User: How can a nanobody grip a site where small hydrophobic patches lie among lysines, aspartates and exposed backbone? The target is a putative transcriptional regulator from Acidilobales, or possibly one domain of it.

Target sequence: MSENIPTKEGIYERDKVLYVIGPKAIAKVSSALASDTRAKILSILQKGPADLEDLANLVNQSKANVSSQIRRLEEVDIVRSKYSPGQRGIKKIVELMVNKMVMVISPDKMQEAQEKDLI

Starting nanobody: QVQLVETGGGLVQPGGSLRLSCTASGFTVDPYLEYWVRQAPGKGLEWLSGILAFGLFISYARSVKGRFTISRDNAKNTLYLQMNSLQPDDTAVYFCVKSSRGPRVLEILKYWGQGTQVTVSS

Predicted structure:
């Protein structure tokens, strides 16, 4: 395994790659992805950043609902949002943080990484 | 310089049809989101339908799904809205909107046409 792969269970973003290490992290990320609405949001965002209003319109949901969906994706580091000035006040702009996910299930890597950290 | 020109509005009887066109010129960046909105007299803006990534994703508001069809001619850089089964409450000024990326990181610029009037009455 590459020395760049994280060594402890968790969710890590590095260079536009999401490393999902261990069964608990995988369950958390999988739960965040298990939604038709969130999948549509990701499909839109792979084309580029979008403001919250456009996302809501494109997926036929309220701004409040989409904002909640974005927060769930942010909690696992798949997207991020920033506020930017717009033509009519402040806009919430959403973008993908990652292009790729790597899920590591192996207990051997978790054990090996943990032993290495104790030394 | 970016110019959006809307055409195809007018007066139509209830149950009639119109096709709106929106042609962009001077666009130096790929518009990845294009959509139609309308504003009825004394009301706010209502989003109707949008095309993302030259047609890869199309969405409709519930109020117009089944009656309106959005499409795009990529060669002519023209956005269309086919409106069927028009009713008096479809009376509004219809605007096309195109998004482009601005010069700053995460900046999104939206360009609006001047609007075209659609009037549905007997």
């Amino acid at each position: 395994m590459s020395e760049n792969i994280p060594t402890k269970e968790g969710i890590y973003e590095r260079d536009k790659v999401l490393y999902v290490i261990g069964p608990k992290a995988i369950a958390k990320v999988s739960s965040a992805l298990a939604s038709d609405t969130r999948a549509k949001i990701l499909s839109i965002l792979q084309k580029g950043p979008a403001d919250l209003e456009d996302l809501a319109n494109l997926v036929n949901q309220s701004k409040a609902n989409v904002s909640s969906q974005i927060r769930r994706l942010e909690e696992v580091d798949i997207v991020r949002s920033k506020y930017s000035p717009g033509q009519r006040g402040i806009k919430k702009i959403v973008e993908l943080m990652v292009n790729k996910m790597v899920m590591v299930i192996s207990p051997d890597k978790m054990q090996e990484a943990q032993e290495k950290d104790l030394i | 310089q970016v110019q959006l020109v809307e055409t195809g509005g007018g007066l139509v009887q209830p149950g009639g049809s119109l096709r709106l066109s929106c042609t962009a010129s001077g666009f130096t960046v790929d518009p990845y989101l294009e959509y139609w909105v309308r504003q009825a007299p004394g009301k706010g803006l209502e989003w109707l339908s949008g095309i993302l990534a030259f047609g890869l994703f199309i969405s409709y508001a519930r109020s117009v799904k089944g009656r309106f069809t959005i499409s795009r001619d990529n060669a002519k850089n023209t956005l269309y809205l086919q409106m069927n089964s028009l009713q008096p409450d479809d009376t509004a000024v219809y605007f096309c909107v195109k998004s482009s990326r601005g010069p700053r990181v995460l900046e999104i610029l939206k360009y609006w046409g001047q609007g075209t009037q659609v009037t549905v009455s007997s």

Model: It has to cover nonpolar surface while finding partners for the polar groups it takes away from water. All structures and outcomes here are computed predictions, with no experiment behind them. Numbering runs sequentially along each chain, and residues belong to the nanobody unless marked as the target's. Each step is compared with the working design, the best variant so far.

User: What happens on changing arginine 101 to aspartate, in the CDR3 loop?

Model: Computed binding goes down sharply. Arg101 only grazes target Lys47, Gly48 and Pro49, and the variant has no reliable pose. The charge reversal may be responsible, but such light contacts do not explain so large a loss.

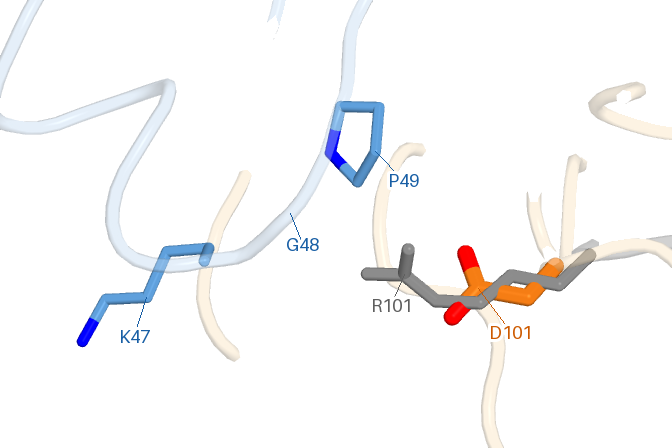
Arginine 101 to aspartate on the earlier pose, with the old side chain gray, the new one orange, and target Lys47, Gly48 and Pro49 blue. The close-ups each come from a single predicted structure, whose polar contacts are dashed; the text counts only contacts that most of the models share.

User: What about leucine 33 to lysine in CDR1, with alanine 53 to threonine in CDR2?

Model: The pair is predicted to diminish binding greatly. Leu33 rests against target Asp54 and Leu58, and Ala53 against target Lys47. The variant cannot be placed with confidence. A charge beside target Leu58 could be costly, though either substitution may contribute.

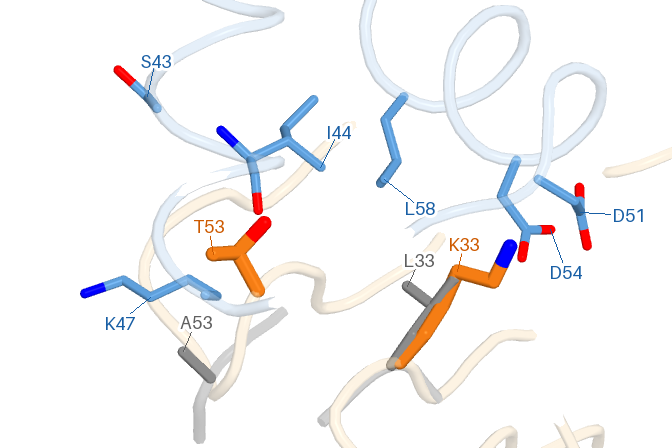
Leucine 33 to lysine and alanine 53 to threonine on the earlier pose, near target Lys47, Asp54 and Leu58.

User: And leucine 33 to aspartate, with isoleucine 108 to leucine in CDR3?

Model: The modelled interaction gets much weaker, leaving no dependable pose. Aspartate would put negative charge near target Asp54, while leucine reshapes a side chain that fits against target Ala50 and Ile93. Both steps suggest that position 33 prefers to stay nonpolar, but neither isolates it.

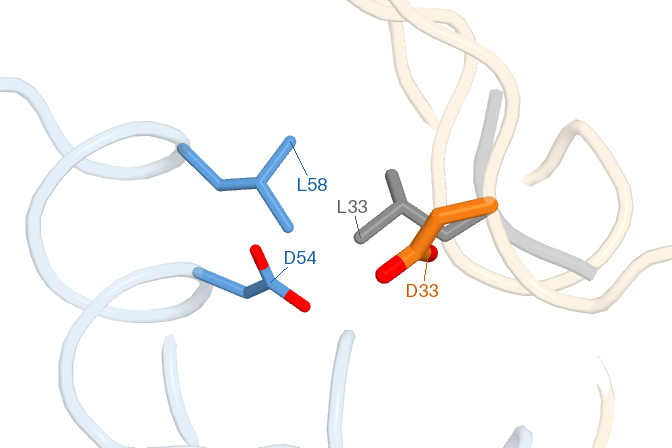
Leucine 33 to aspartate on the earlier pose, beside target Asp54 and Leu58.

User: How does tyrosine 35 to leucine fare, in CDR1?

Model: It is expected to hurt badly. Tyr35 merely brushes target Asp54, and the variant's placement is uncertain, so the contacts leave this unexplained. The ring or its hydroxyl may support the surrounding surface.

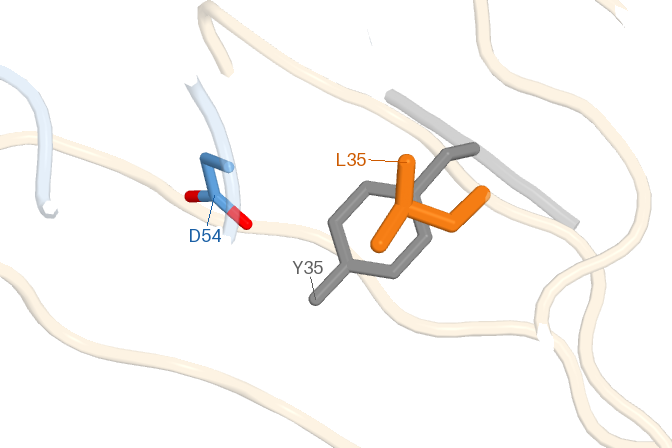
Tyrosine 35 to leucine, with target Asp54.

User: Suppose CDR3 takes serine 99 to glutamate and lysine 110 to alanine?

Model: Computed binding goes down steeply. Lys110 forms salt bridges with target Asp51 and Asp54, and its backbone hydrogen-bonds to target Gln87, while Ser99 lies at the edge of target Asp54. No convincing pose emerges afterward. Removing a positive charge and adding a negative one could each be unfavorable at this acidic patch.

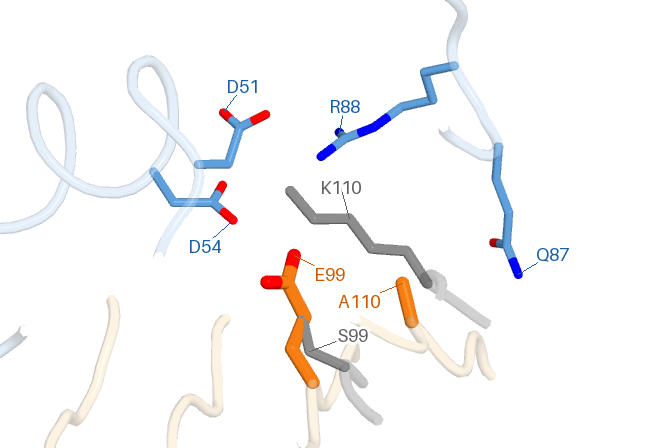
Serine 99 to glutamate and lysine 110 to alanine, with target Asp51, Asp54, Gln87 and Arg88.

User: What does serine 59 to lysine do in CDR2?

Model: It is predicted to diminish binding severely. Ser59 sits against target Leu58 and hydrogen-bonds to its backbone. Lysine is probably too long for that close approach, although there is no trustworthy pose to show it.

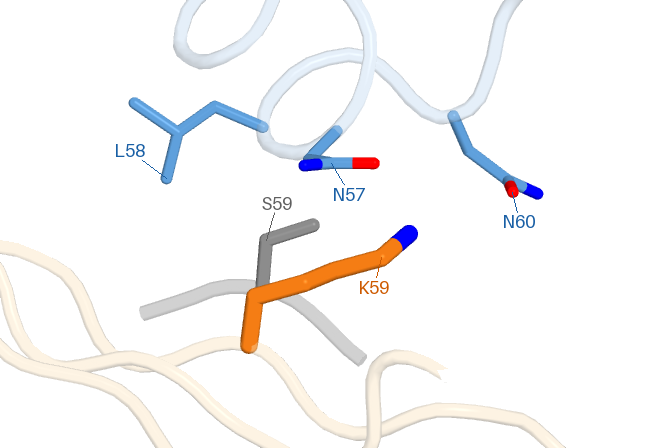
Serine 59 to lysine, with target Asn57, Leu58 and Asn60.

User: And leucine 106 to phenylalanine, in CDR3?

Model: This is predicted to boost binding, and it becomes the working design. Leu106 contacts target Pro49, Lys82 and Glu95. Phe106 leaves the proline and spreads over target Arg80, Ser81, Lys82, Ile93 and Glu95, with backbone hydrogen bonds to target Ser84 and Glu95. The broad ring plausibly suits these strands because even long charged side chains offer nonpolar stems.

Elsewhere, Tyr32, Tyr35 and Arg101 gain packing against target Gly48, Asp54 and Pro49, respectively, while framework Trp47 loses its hold on target Leu58.

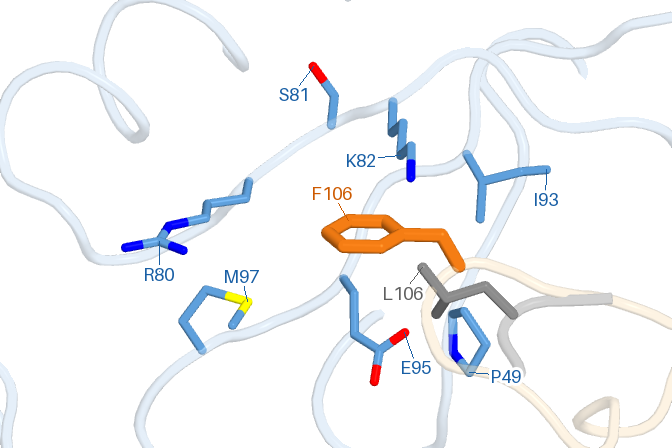
Leucine 106 to phenylalanine, with target Pro49, Arg80, Ser81, Lys82, Ile93 and Glu95.

User: What about phenylalanine 57 to valine in CDR2, plus valine 105 to proline in CDR3?

Model: The modelled interaction gets stronger, so both are carried forward. Phe57 lies against target Ile44 and Leu58, whereas Val57 only skims them and target Lys40. Position 105 hardly meets target Glu95 in either form. The contacts do not explain the gain. Proline might stiffen the loop beside Phe106, but neither substitution can be credited alone.

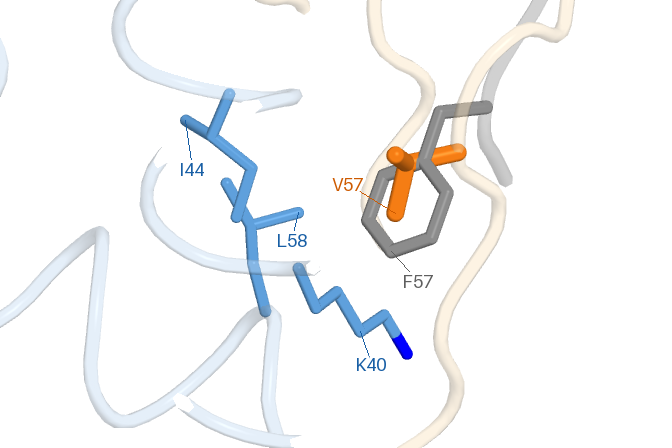
Phenylalanine 57 to valine, with target Lys40, Ile44 and Leu58.

User: In that background, what follows from phenylalanine 106 to leucine?

Model: Computed binding goes down a long way, and Phe106 stays. The ring spans the target strands from Arg80 across to Glu95, while the leucine variant has no reliable pose. This supports the inference that a broad aromatic surface matters here.

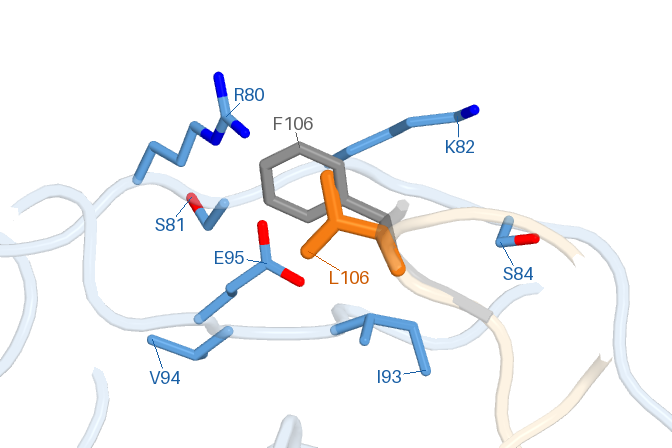
Phenylalanine 106 to leucine, with target Arg80, Ser81, Lys82, Ile93 and Glu95.

User: How about glycine 50 to phenylalanine, in CDR2?

Model: That is expected to hurt. Gly50 scarcely reaches target Leu58. Phe50 presses against target Asn57 and Leu58, but Ser59 loses its hydrogen bonds to both backbones and its packing on the leucine. The added bulk seems to displace something more valuable than it supplies.

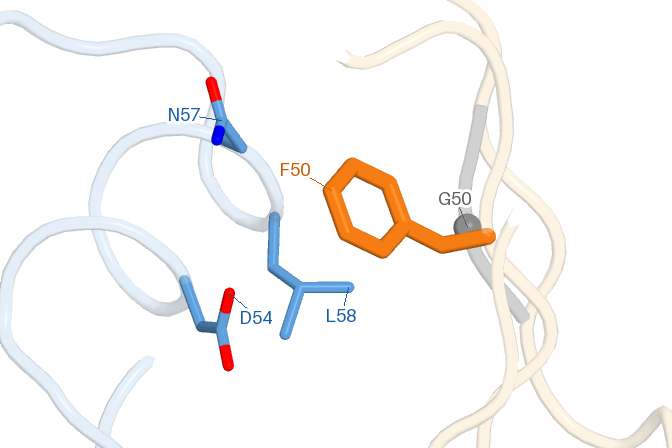
Glycine 50 to phenylalanine, with target Asp54, Asn57 and Leu58.

User: What comes of arginine 101 to phenylalanine?

Model: The modelled interaction gets far weaker. In the working design, Arg101 leans on target Pro49 and forms a salt bridge with target Glu95. Phe101 covers target Gly48 and Pro49 but cannot pair with the acid. Tyr32 also loses packing on target Lys47 and Gly48, and Ser59 a hydrogen bond to target Asn57, though Arg62 gains one to target Asn60. Together with the aspartate result, this suggests that the positive charge matters.

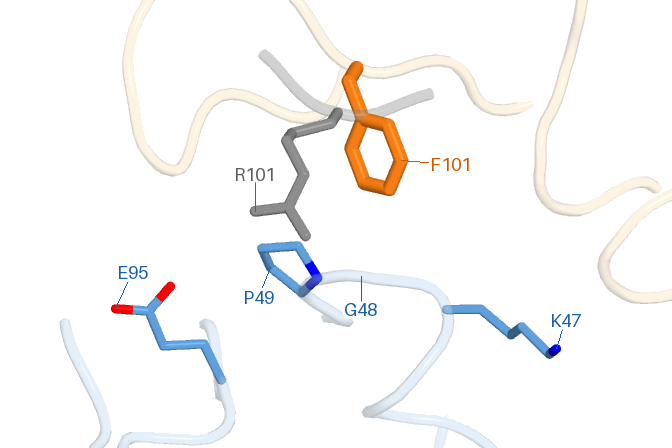
Arginine 101 to phenylalanine, with target Lys47, Gly48, Pro49 and Glu95.

User: And leucine 56 to lysine, in CDR2?

Model: Computed binding is essentially unchanged, and the working design stands. Packing against target Lys47 gives way to two positive charges close together, while Tyr35 and Trp112 gain hydrogen bonds to target Asp54 and Gln87, respectively. Those may offset the repulsion, or water may screen it.

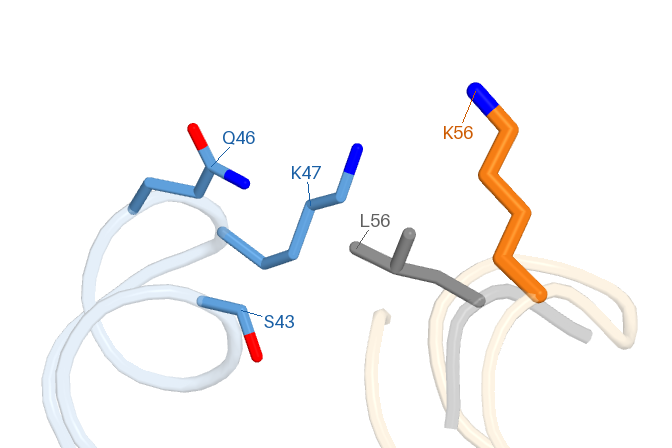
Leucine 56 to lysine, with target Ser43, Gln46 and Lys47.

User: What about leucine 56 to serine, together with serine 99 to leucine?

Model: The pair is expected to help, and both join the working design. Ser56 keeps only a glancing contact with target Lys47, and Leu99, like the serine before it, just grazes target Asp54. Tyr35 gains a hydrogen bond to that aspartate, and Trp47 regains target Leu58. Against that, Leu33 and Ala53 lose packing on target Asp54 and Lys47, respectively, and Lys110 nears the like-charged target Lys91. The benefit may be indirect, and cannot be assigned to either substitution.

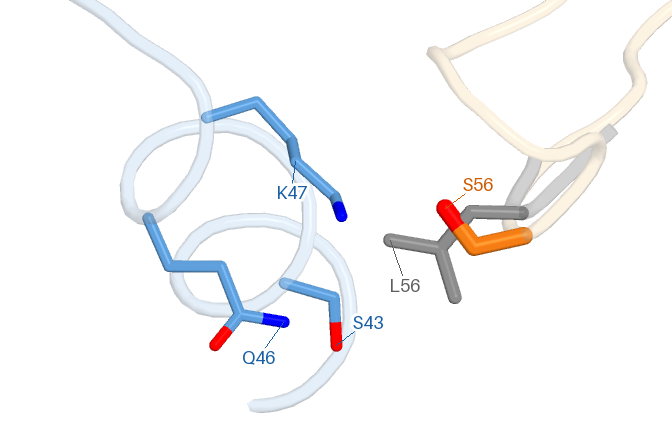
Leucine 56 to serine, with target Ser43, Gln46 and Lys47.

User: How does phenylalanine 106 to proline compare?

Model: It is predicted to diminish binding. Pro106 contacts target Pro49, Lys82, Ile93 and Glu95, but gives up target Arg80 and Ser81. The backbone hydrogen bond to target Glu95 disappears, possibly because proline has no amide hydrogen. Arg101 also loses its salt bridge and its packing on target Pro49.

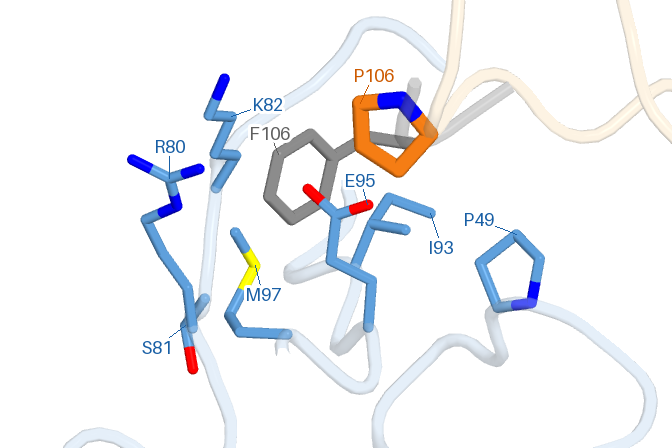
Phenylalanine 106 to proline, with target Pro49, Arg80, Ser81, Lys82, Ile93 and Glu95.

User: And valine 57 to isoleucine?

Model: The modelled interaction holds steady, so Val57 remains. Valine lightly touches target Lys40, Ser43 and Ile44. Isoleucine fits more closely against target Lys40 and Ile44, but Trp47 loses target Leu58, perhaps cancelling any gain.

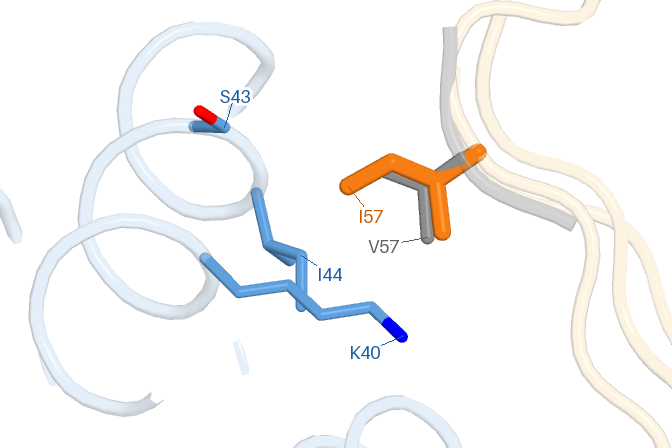
Valine 57 to isoleucine, with target Lys40, Ser43 and Ile44.

User: What does leucine 52 to valine do in CDR2?

Model: It makes little predicted difference, and Leu52 is retained. Both side chains nestle against target Ile44 and Lys47, and valine adds target Leu58. Either branched hydrophobic residue appears adequate for this helical patch.

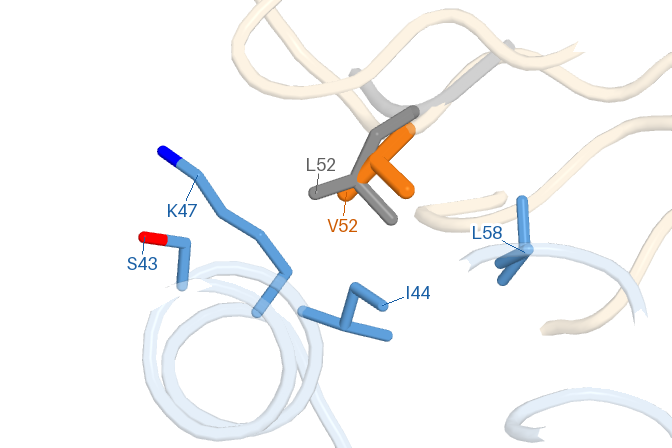
Leucine 52 to valine, with target Ile44, Lys47 and Leu58.

User: What about tyrosine 32 to isoleucine in CDR1, with serine 59 to arginine?

Model: Computed binding goes down drastically. Tyr32 covers target Lys47, Gly48 and Pro49, hydrogen-bonding to the proline's backbone, while Ser59 hydrogen-bonds to target Leu58 and Asn60. The variant has no dependable pose. Arginine may crowd the site, as suspected for lysine, but the share due to losing Tyr32 is unknown.

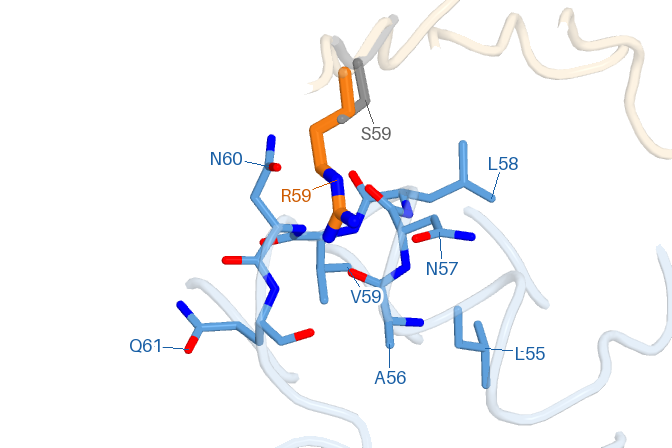
Serine 59 to arginine on the earlier pose, with target Asn57, Leu58 and Asn60.

User: Which design comes out best overall?

Model: The one combining leucine 56 to serine, phenylalanine 57 to valine, serine 99 to leucine, valine 105 to proline and leucine 106 to phenylalanine. Its predicted binding is far stronger than the starting nanobody's, and its interface is modelled with confidence.

Its sequence: QVQLVETGGGLVQPGGSLRLSCTASGFTVDPYLEYWVRQAPGKGLEWLSGILAFGSVISYARSVKGRFTISRDNAKNTLYLQMNSLQPDDTAVYFCVKLSRGPRPFEILKYWGQGTQVTVSS

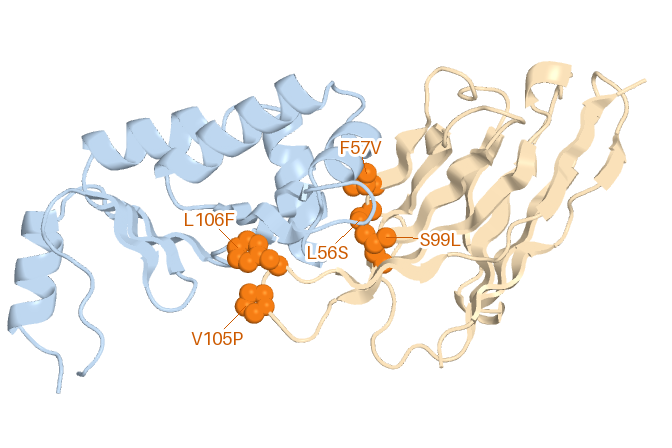
The whole final complex, with the target pale blue, the nanobody pale orange and side chains that differ from the start as orange spheres.

User: So what does this target want from a binder?

Model: The predictions favor an aromatic ring at 106 across the target's strands, with hydrophobic Ile108 against target Pro49, Ala50 and Ile93. They favor positive charges facing the acids: Arg101 at target Glu95 and, on less direct evidence, Lys110 at target Asp51 and Asp54. Tyr32 and Tyr35 combine packing with hydrogen bonds, while Leu33, Trp47 and Leu52 supply nonpolar cover around target Ile44 and Leu58. Position 59 appears to need a small hydrogen-bonding side chain, with Gly50 leaving it room. Positions 52, 56 and 57 are more forgiving.

The predictions argue against bulk at 50, long basic residues at 59, leucine at 35 and giving up Arg101 or Phe106. Paired substitutions also cast doubt on charge at 33 and an acid at 99. Extra packing is expected to help little if it costs the existing hydrogen bonds and salt bridges.